Engineer: A lone phenylalanine is the only aromatic residue in this mostly helical site on our target, small ribosomal subunit protein bS6 from an unclassified Spirochaetota bacterium.

The target sequence is: MRPYELTVIFPTEEELYRPAKESVSATLKELGGEIVKEDELGERQLAYEIKDRMRGRYVLYVYKLPPEKVIAAEKVFKLETNILKYLFIRAED

The starting antibody Fv is: VH: DVQLQESGPGLVKPSQSLSLTCSVTGYNKGTLALWNWIRQFPGNKLEWMGYIGSSGNTYYNPSLKNRVSITRDTSKNQFFLKLNSVTAEDTARYYCTRFLVALDYWGQGTLVTVSA VL: DIVMTQSQKFMSTSVGDRVSITCKASQNVDSYLAWYQQKPGQSPKLLIYSASSRFTGVPDRFTGSGSGTDFTLTINNMKSEDLADYFCQQDYSFPYTFGAGTKLELK

In silico complex, binder last:
Amino acid sequence: MRPYELTVIFPTEEELYRPAKESVSATLKELGGEIVKEDELGERQLAYEIKDRMRGRYVLYVYKLPPEKVIAAEKVFKLETNILKYLFIRAED
Amino acid sequence: DVQLQESGPGLVKPSQSLSLTCSVTGYNKGTLALWNWIRQFPGNKLEWMGYIGSSGNTYYNPSLKNRVSITRDTSKNQFFLKLNSVTAEDTARYYCTRFLVALDYWGQGTLVTVSA
Amino acid sequence: DIVMTQSQKFMSTSVGDRVSITCKASQNVDSYLAWYQQKPGQSPKLLIYSASSRFTGVPDRFTGSGSGTDFTLTINNMKSEDLADYFCQQDYSFPYTFGAGTKLELK
């Protein structure tokens, strides 16, 4: 069985980044997600400006979550100021 | 287990402000849920009033036209409704709710009557 | 605002029946549709989210179906404890809006 991969881009400022990163983890757990791993991928230049920023801190979350819970997560992630961008990808079978 | 409970005055005079508190227990701090106020009118019609999110961001139903504000006190796990310039048409049962998968947890509701 | 229409305000039914409650959105809401049950004197309870997903603890006799604009809540093998008001609600766009409700009654 393959988990989902979630890539999230946060602001670079530690005081914004750290709480937002932890909030994503907390939200996935609240939805019943089984965390496989979380990788801080570091700060990178963005391909284009997102929410007035040209750089972001990337985190990869690998976890198991039913598709309907992915939709639920997206409903709240899109409203969060300190999430610049997110992408859910189902791992290959 | 997430539990929500509304509190506040049950009777408000016309033209005054309605103020309610929602006390939340059992929730995981940091979760990106939305914290909402919903009201149910006589005749059972439900109206979403607005939310406050984890970052303190708010969004209000345009039908309430600047009469509503939602605030929070994260240290007390509470969020609040203020509705200004009330009339008899604001008489309803007021619920606080959490939105994550949907409006998944509701308080028991508190009846607010607007009467002279 | 997206208008949610539950065309039947009342439905008469019997224990053991299969009951279908419909909800129509005035515009596409994809699968961003929830169903709530409200018994007299109680707050609404979430039954179905994302059109077809049962919330925790909801019996499997409750099923949701549909997408886009047309949605159905089906109760298989109706039980007396299922007598309640049922509301649909879209969470596709703000403001979130509810149907006017469908009340199930015994024949």

Analyst: Every structure and binding outcome here is computed rather than measured. HC and LC mark the binder's heavy and light chains, each numbered sequentially; residues with neither label are the target's. Each step edits the reference, the best design so far.

Engineer: Does HC Asn28 to Ser with LC Tyr32 to Trp leave binding better or worse?

Analyst: Far worse, by prediction. HC Asn28 only grazes the target, while LC Tyr32 rests against Ile71 and Lys75. The larger indole may not fit there, but no reliable complex emerges to show it.

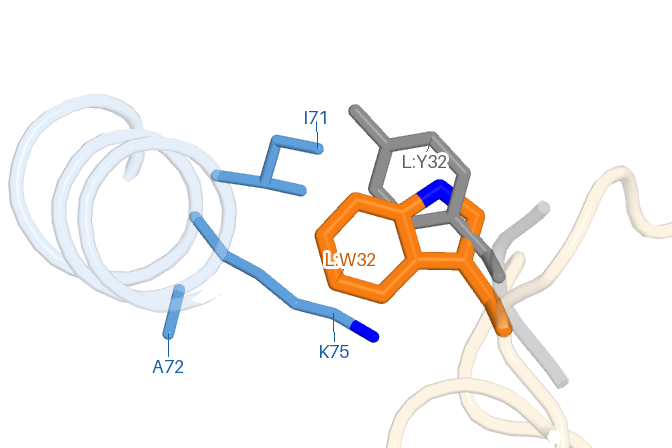
LC Tyr32 to Trp near target Ile71, Ala72 and Lys75, with the old side chain gray, the new one orange and the target residues blue. The close-ups each come from a single predicted structure, whose polar contacts are dashed; a bond that most other predictions lack is treated as absent in the text.

Engineer: Is binding impaired by HC Leu100 to Pro?

Analyst: Yes, severely, in the prediction. This CDR-H3 leucine lies against Glu30, Leu31 and Val76, and the variant has no dependable placement. Proline plausibly both shortens the hydrophobic reach and constrains the loop.

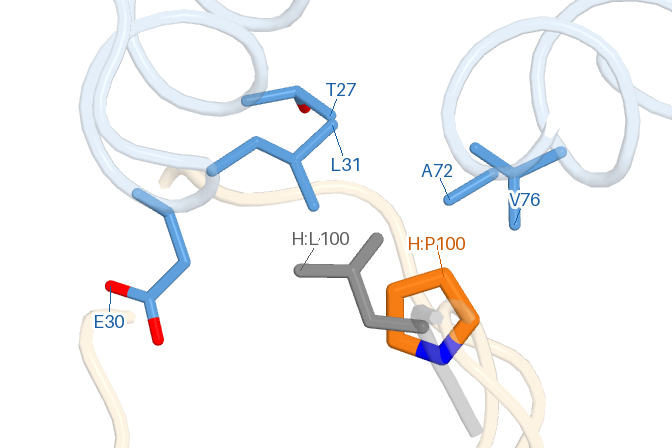
HC Leu100 to Pro near target Glu30, Leu31 and Val76.

Engineer: With HC Thr31 to Ser and HC Ser54 to Val, does it bind more tightly or more loosely?

Analyst: More tightly, as modelled. HC residue 31 loses a methyl and shifts from Glu30 to Ala26. HC Val54 brushes Ser23 as well as Glu80, while HC-distant contacts from LC Tyr49 and LC Ser53 to Glu68 fade. None of this clearly explains the gain, but both edits enter the reference.

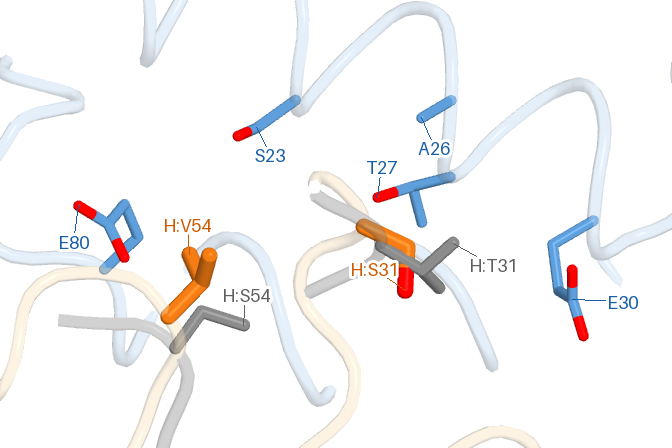
HC Thr31 to Ser and HC Ser54 to Val near target Ser23, Ala26, Glu30 and Glu80.

Engineer: HC Asn57 to Arg with HC Leu100 to Val: good idea or bad?

Analyst: Bad; predicted binding drops sharply. Arginine keeps the hydrogen bond to the Leu79 backbone, but the shorter valine holds only Leu31, giving up Glu30 and Val76. That loss probably outweighs new contacts elsewhere, though the edits aren't separated.

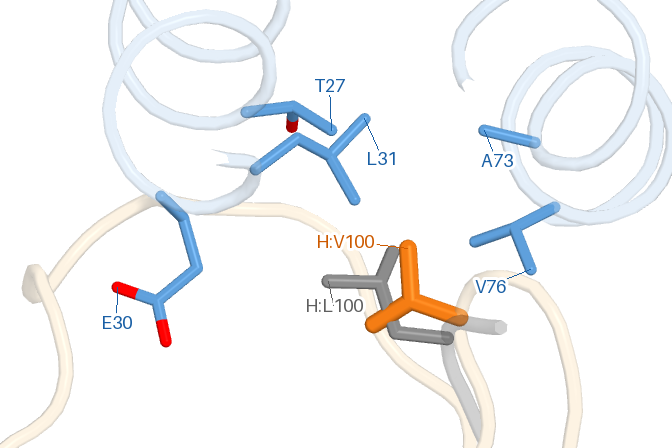
HC Leu100 to Val near target Glu30, Leu31 and Val76.

Engineer: Give me a call on LC Tyr49 to Arg with LC Tyr92 to Met: keep, cut or indifferent?

Analyst: Cut; computed binding is much worse. The tyrosines only skim the target, the first at Glu68 and Lys69, the second at Lys78. Such light contacts don't explain why the variant fails to dock convincingly.

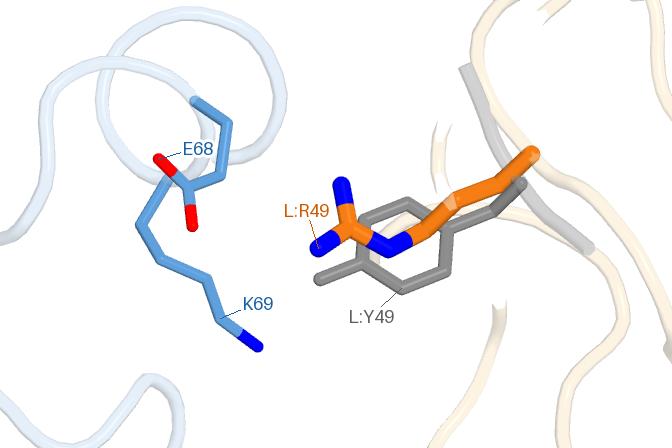
LC Tyr49 to Arg near target Glu68 and Lys69.

Engineer: Tell me whether HC Gly30 to Asp leaves binding better or worse.

Analyst: Neither; predicted binding is about equal. The hydrogen bond to Ser23 uses the binder's backbone and survives the added side chain. HC Ser31 gains a hydrogen bond to Glu30 and HC Leu32 meets Thr27, but the reference stays.

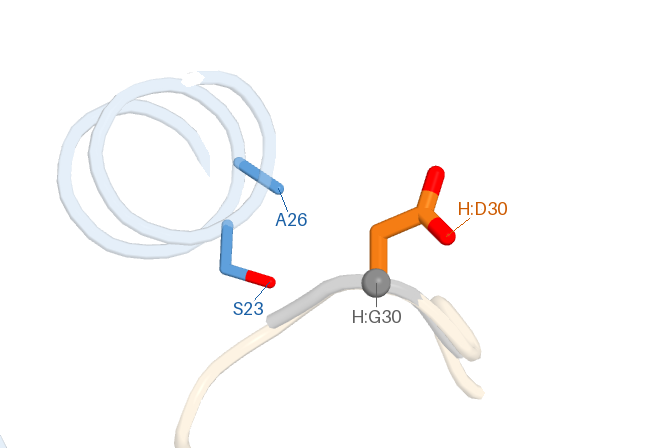
HC Gly30 to Asp near target Ser23 and Ala26.

Engineer: Is binding impaired by combining HC Asn28 to Ser with HC Gly30 to Asp?

Analyst: No, it's predicted to be preserved, and neither edit is adopted. The Ser23 bond persists, and HC residue 28 trades a faint touch on Ala26 for one on Glu30. Since the serine is tolerated here, LC Trp32 looks the likelier culprit in the first step.

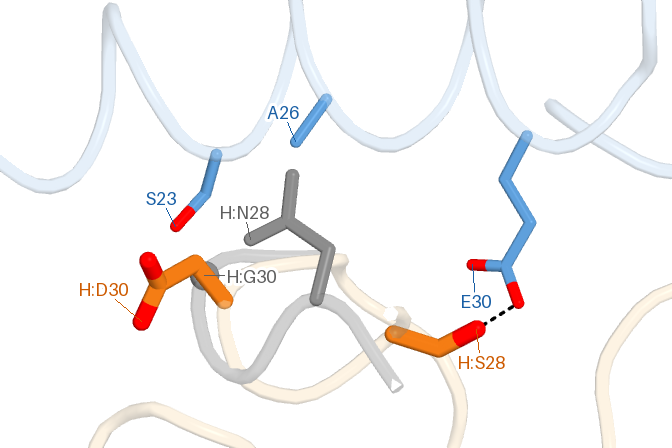
HC Gly30 to Asp and HC Asn28 to Ser near target Ser23, Ala26 and Glu30.

Engineer: Does HC Leu100 to Gly with LC Tyr32 to Trp bind more tightly or more loosely?

Analyst: Far more loosely, by computation, with no trustworthy arrangement. Glycine removes the side chain covering Glu30, Leu31 and Val76, while the suspect tryptophan replaces a ring lying on Lys75. Either could be responsible.

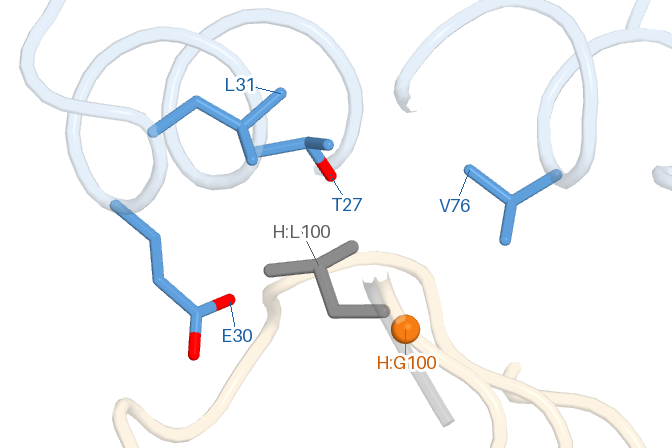
HC Leu100 to Gly near target Glu30, Leu31 and Val76.

Engineer: HC Leu100 to His: good idea or bad?

Analyst: Bad; expected affinity falls steeply, and the binder's position becomes uncertain. A flat, polar imidazole is probably a poor substitute for leucine against the nonpolar Leu31 and Val76.

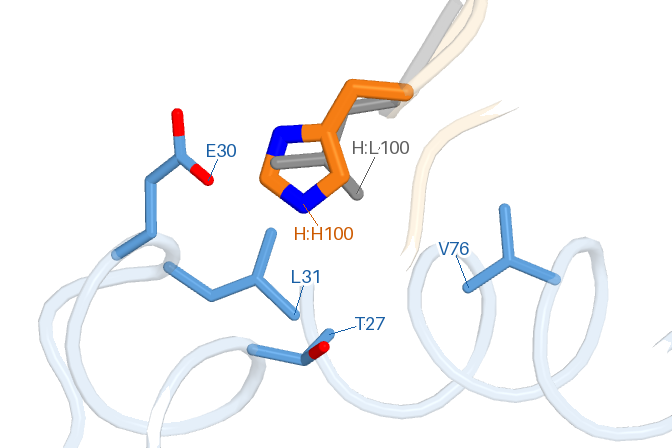
HC Leu100 to His near target Glu30, Leu31 and Val76.

Engineer: Your call on HC Ser31 to Arg with HC Ser55 to Asp: keep, cut or indifferent?

Analyst: Cut; modelled binding worsens greatly, and no credible complex forms. HC Ser55 hydrogen-bonds to Glu80, so aspartate would bring like charges together. Arginine may also crowd Ala26, where the small HC Ser31 sits.

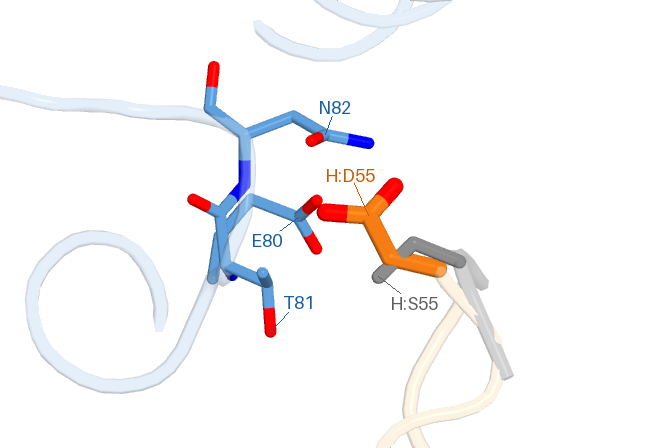
HC Ser55 to Asp, laid onto the earlier design's pose, near target Glu80, Thr81 and Asn82.

Engineer: Is binding better or worse with HC Phe99 to Leu and HC Leu100 to Val?

Analyst: Much worse, the prediction says, with no settled placement. The phenylalanine covers Lys75 and shares Val76 with HC Leu100. Shrinking both may strip too much from that patch, and the valine has already featured in a poor variant.

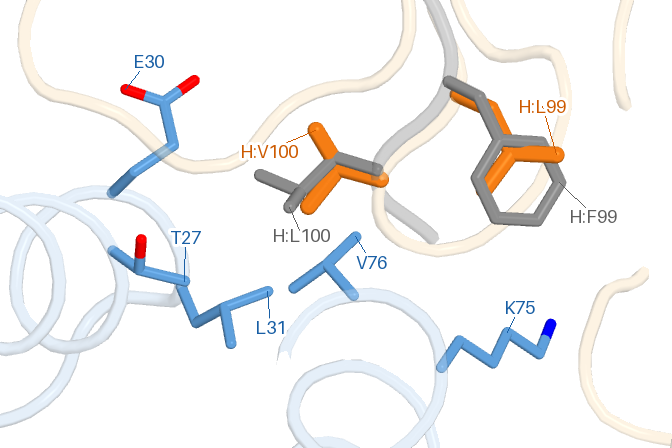
HC Leu100 to Val and HC Phe99 to Leu near target Leu31, Lys75 and Val76.

Engineer: Do HC Ser55 to Thr and HC Val101 to Trp impair binding?

Analyst: Yes, heavily, as computed, and the docking is unreliable. HC Val101 fits against Lys69 and Ala72, its backbone bonding to Lys75, so tryptophan may be too bulky. Threonine keeps a hydroxyl for Glu80, but can't be cleared of blame.

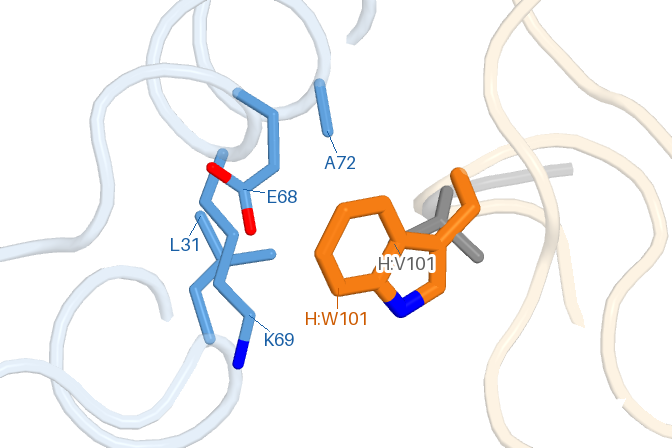
HC Val101 to Trp near target Glu68, Lys69 and Ala72.

Engineer: Does HC Leu100 to Tyr bind more tightly or more loosely than the reference?

Analyst: Much more loosely, by prediction, and without a clear bound position. The space that leucine fills between Glu30, Leu31 and Val76 seems ill suited to a long, rigid ring with a polar tip.

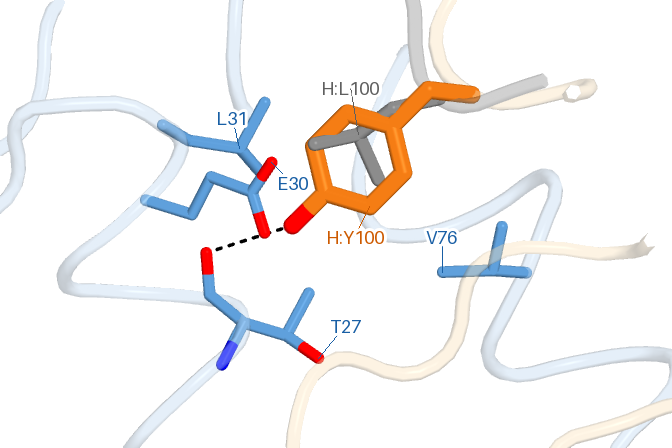
HC Leu100 to Tyr near target Glu30, Leu31 and Val76.

Engineer: HC Leu100 to Asn with LC Tyr32 to Pro: good idea or bad?

Analyst: Bad; predicted binding drops. The binder sits differently: HC Asn100 leaves the hydrophobic patch and just reaches Arg44, while LC Pro32 meets Gly42 and Arg44 instead of Lys75. Losing both original side chains may unseat it.

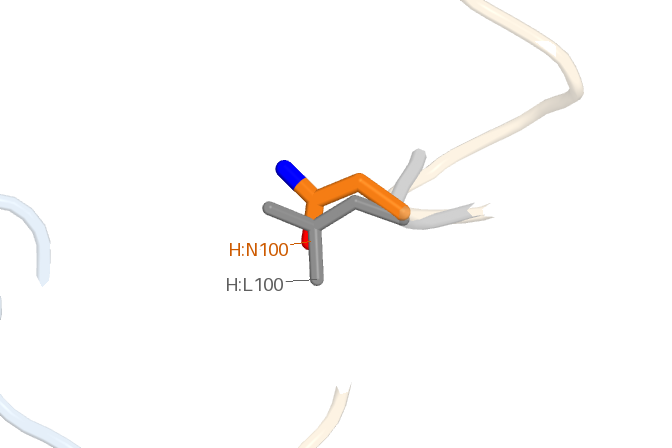
HC Leu100 to Asn, with the old binder laid onto the new pose and no target residue close enough to draw.

Engineer: Keep, cut or indifferent on HC Leu100 to Phe with LC Phe94 to Pro?

Analyst: Cut; computed binding worsens. The new ring keeps Glu30 and Leu31 but exchanges Val76 for Thr27, and the proline loses the contact with Leu79. Added hydrogen bonds from HC Ser31 and HC Ser55 apparently don't repay the lost hydrophobic packing.

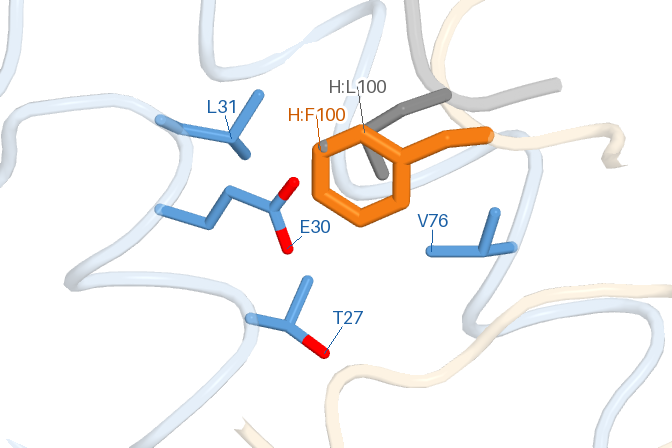
HC Leu100 to Phe near target Thr27, Glu30, Leu31 and Val76.

Engineer: Tell me whether HC Gly30 to Lys leaves binding better or worse.

Analyst: Better, as predicted, and it joins the reference. This CDR-H1 lysine keeps the backbone bond to Ser23 and lies along Glu22, forming a salt bridge. HC Ser31 moves from Ala26 to bond with Glu30, and HC Leu32 adds packing on Val24 and Thr27. Aspartate produces some of those neighboring gains without benefit, which suggests that reach and positive charge matter.

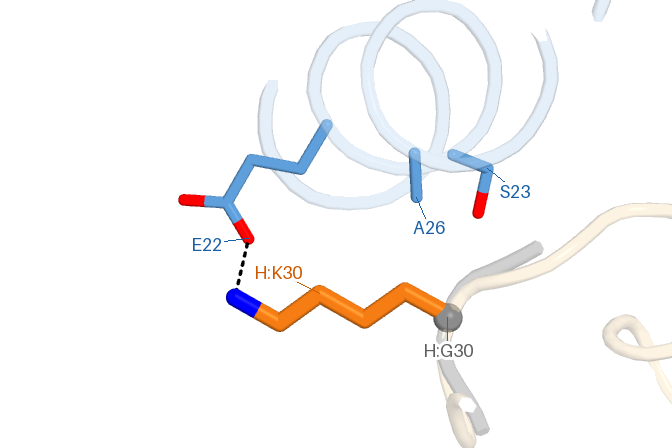
HC Gly30 to Lys near target Glu22, Ser23 and Ala26.

Engineer: Is binding impaired by HC Asn28 to Asp with HC Phe99 to Leu?

Analyst: No, modelled binding holds, and the reference is unchanged. HC residue 28 still grazes Ala26. The leucine keeps Lys75 but loses Val76, while LC Tyr49 picks up Lys69. That tolerance points toward HC Val100 as the trouble in the earlier pairing.

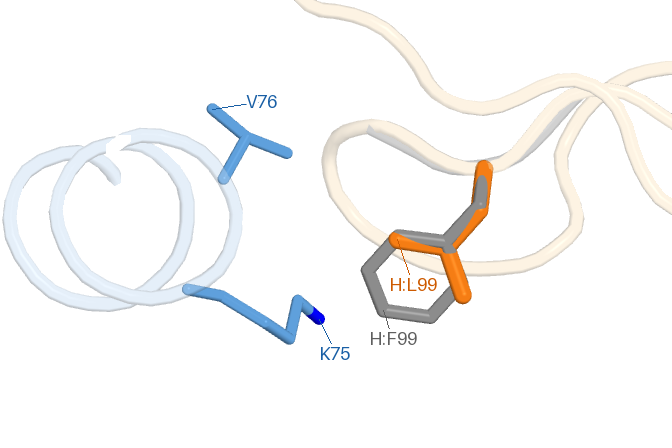
HC Phe99 to Leu near target Lys75 and Val76.

Engineer: With HC Phe99 to Tyr and LC Asp91 to Asn, is binding tighter or looser?

Analyst: Tighter, by prediction, so both carry forward. Tyrosine retains Lys75 and Val76, while the neutral asparagine gives up a salt bridge to Lys75. That lysine also loses its bond to HC Val101 and its packing with LC Tyr32, but bonds to the LC Tyr92 backbone. HC Leu34 gains Val76 and LC Tyr49 gains Ala72. The added packing may explain the result, though neither edit can be credited alone.

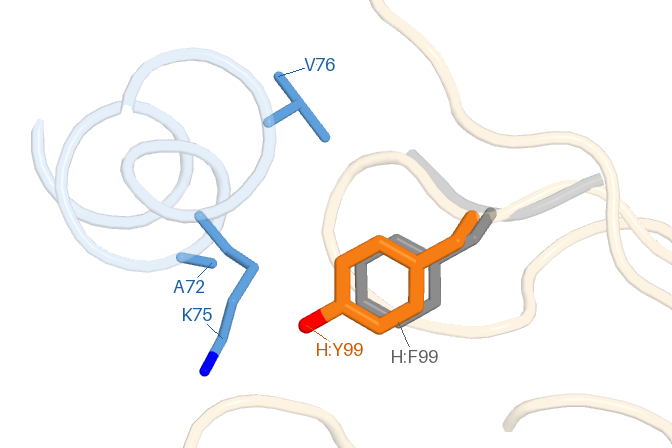
HC Phe99 to Tyr near target Ala72, Lys75 and Val76.

Engineer: Which design is best overall?

Analyst: The one carrying HC Lys30, HC Ser31, HC Val54, HC Tyr99 and LC Asn91. It is predicted to bind far better than the start, with a confidently modelled interface.

Its sequence is: VH: DVQLQESGPGLVKPSQSLSLTCSVTGYNKKSLALWNWIRQFPGNKLEWMGYIGVSGNTYYNPSLKNRVSITRDTSKNQFFLKLNSVTAEDTARYYCTRYLVALDYWGQGTLVTVSA VL: DIVMTQSQKFMSTSVGDRVSITCKASQNVDSYLAWYQQKPGQSPKLLIYSASSRFTGVPDRFTGSGSGTDFTLTINNMKSEDLADYFCQQNYSFPYTFGAGTKLELK

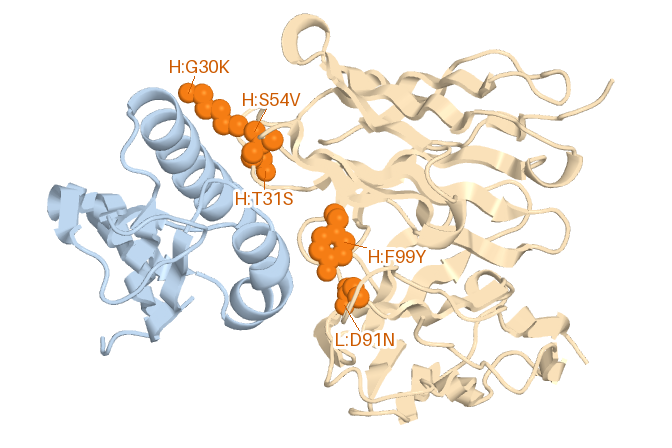
The whole final complex, with the target pale blue, the binder pale orange and the side chains that differ from the start as orange spheres.

Engineer: What does this target want from a binder?

Analyst: The predictions favor a closely fitted hydrophobic center. That means leucine at HC 100 against Leu31 and Val76, since every variant replacing it fares worse. HC Leu32, never edited, covers Val76 and the lone aromatic, Phe77. HC 99 accepts phenylalanine, tyrosine or leucine against Lys75, while HC Tyr51 and LC Phe94 cover Leu79.

Around that center, they favor partners for the glutamates: positive HC Lys30 for Glu22, HC Arg98 and HC Ser31 for Glu30, and a small hydroxyl at HC 55 for Glu80. A salt bridge to Lys75 appears dispensable. Above all, avoid reshaping HC Leu100. On the weaker evidence of paired edits, also avoid an acid at HC 55 and tryptophan at HC 101 or LC 32.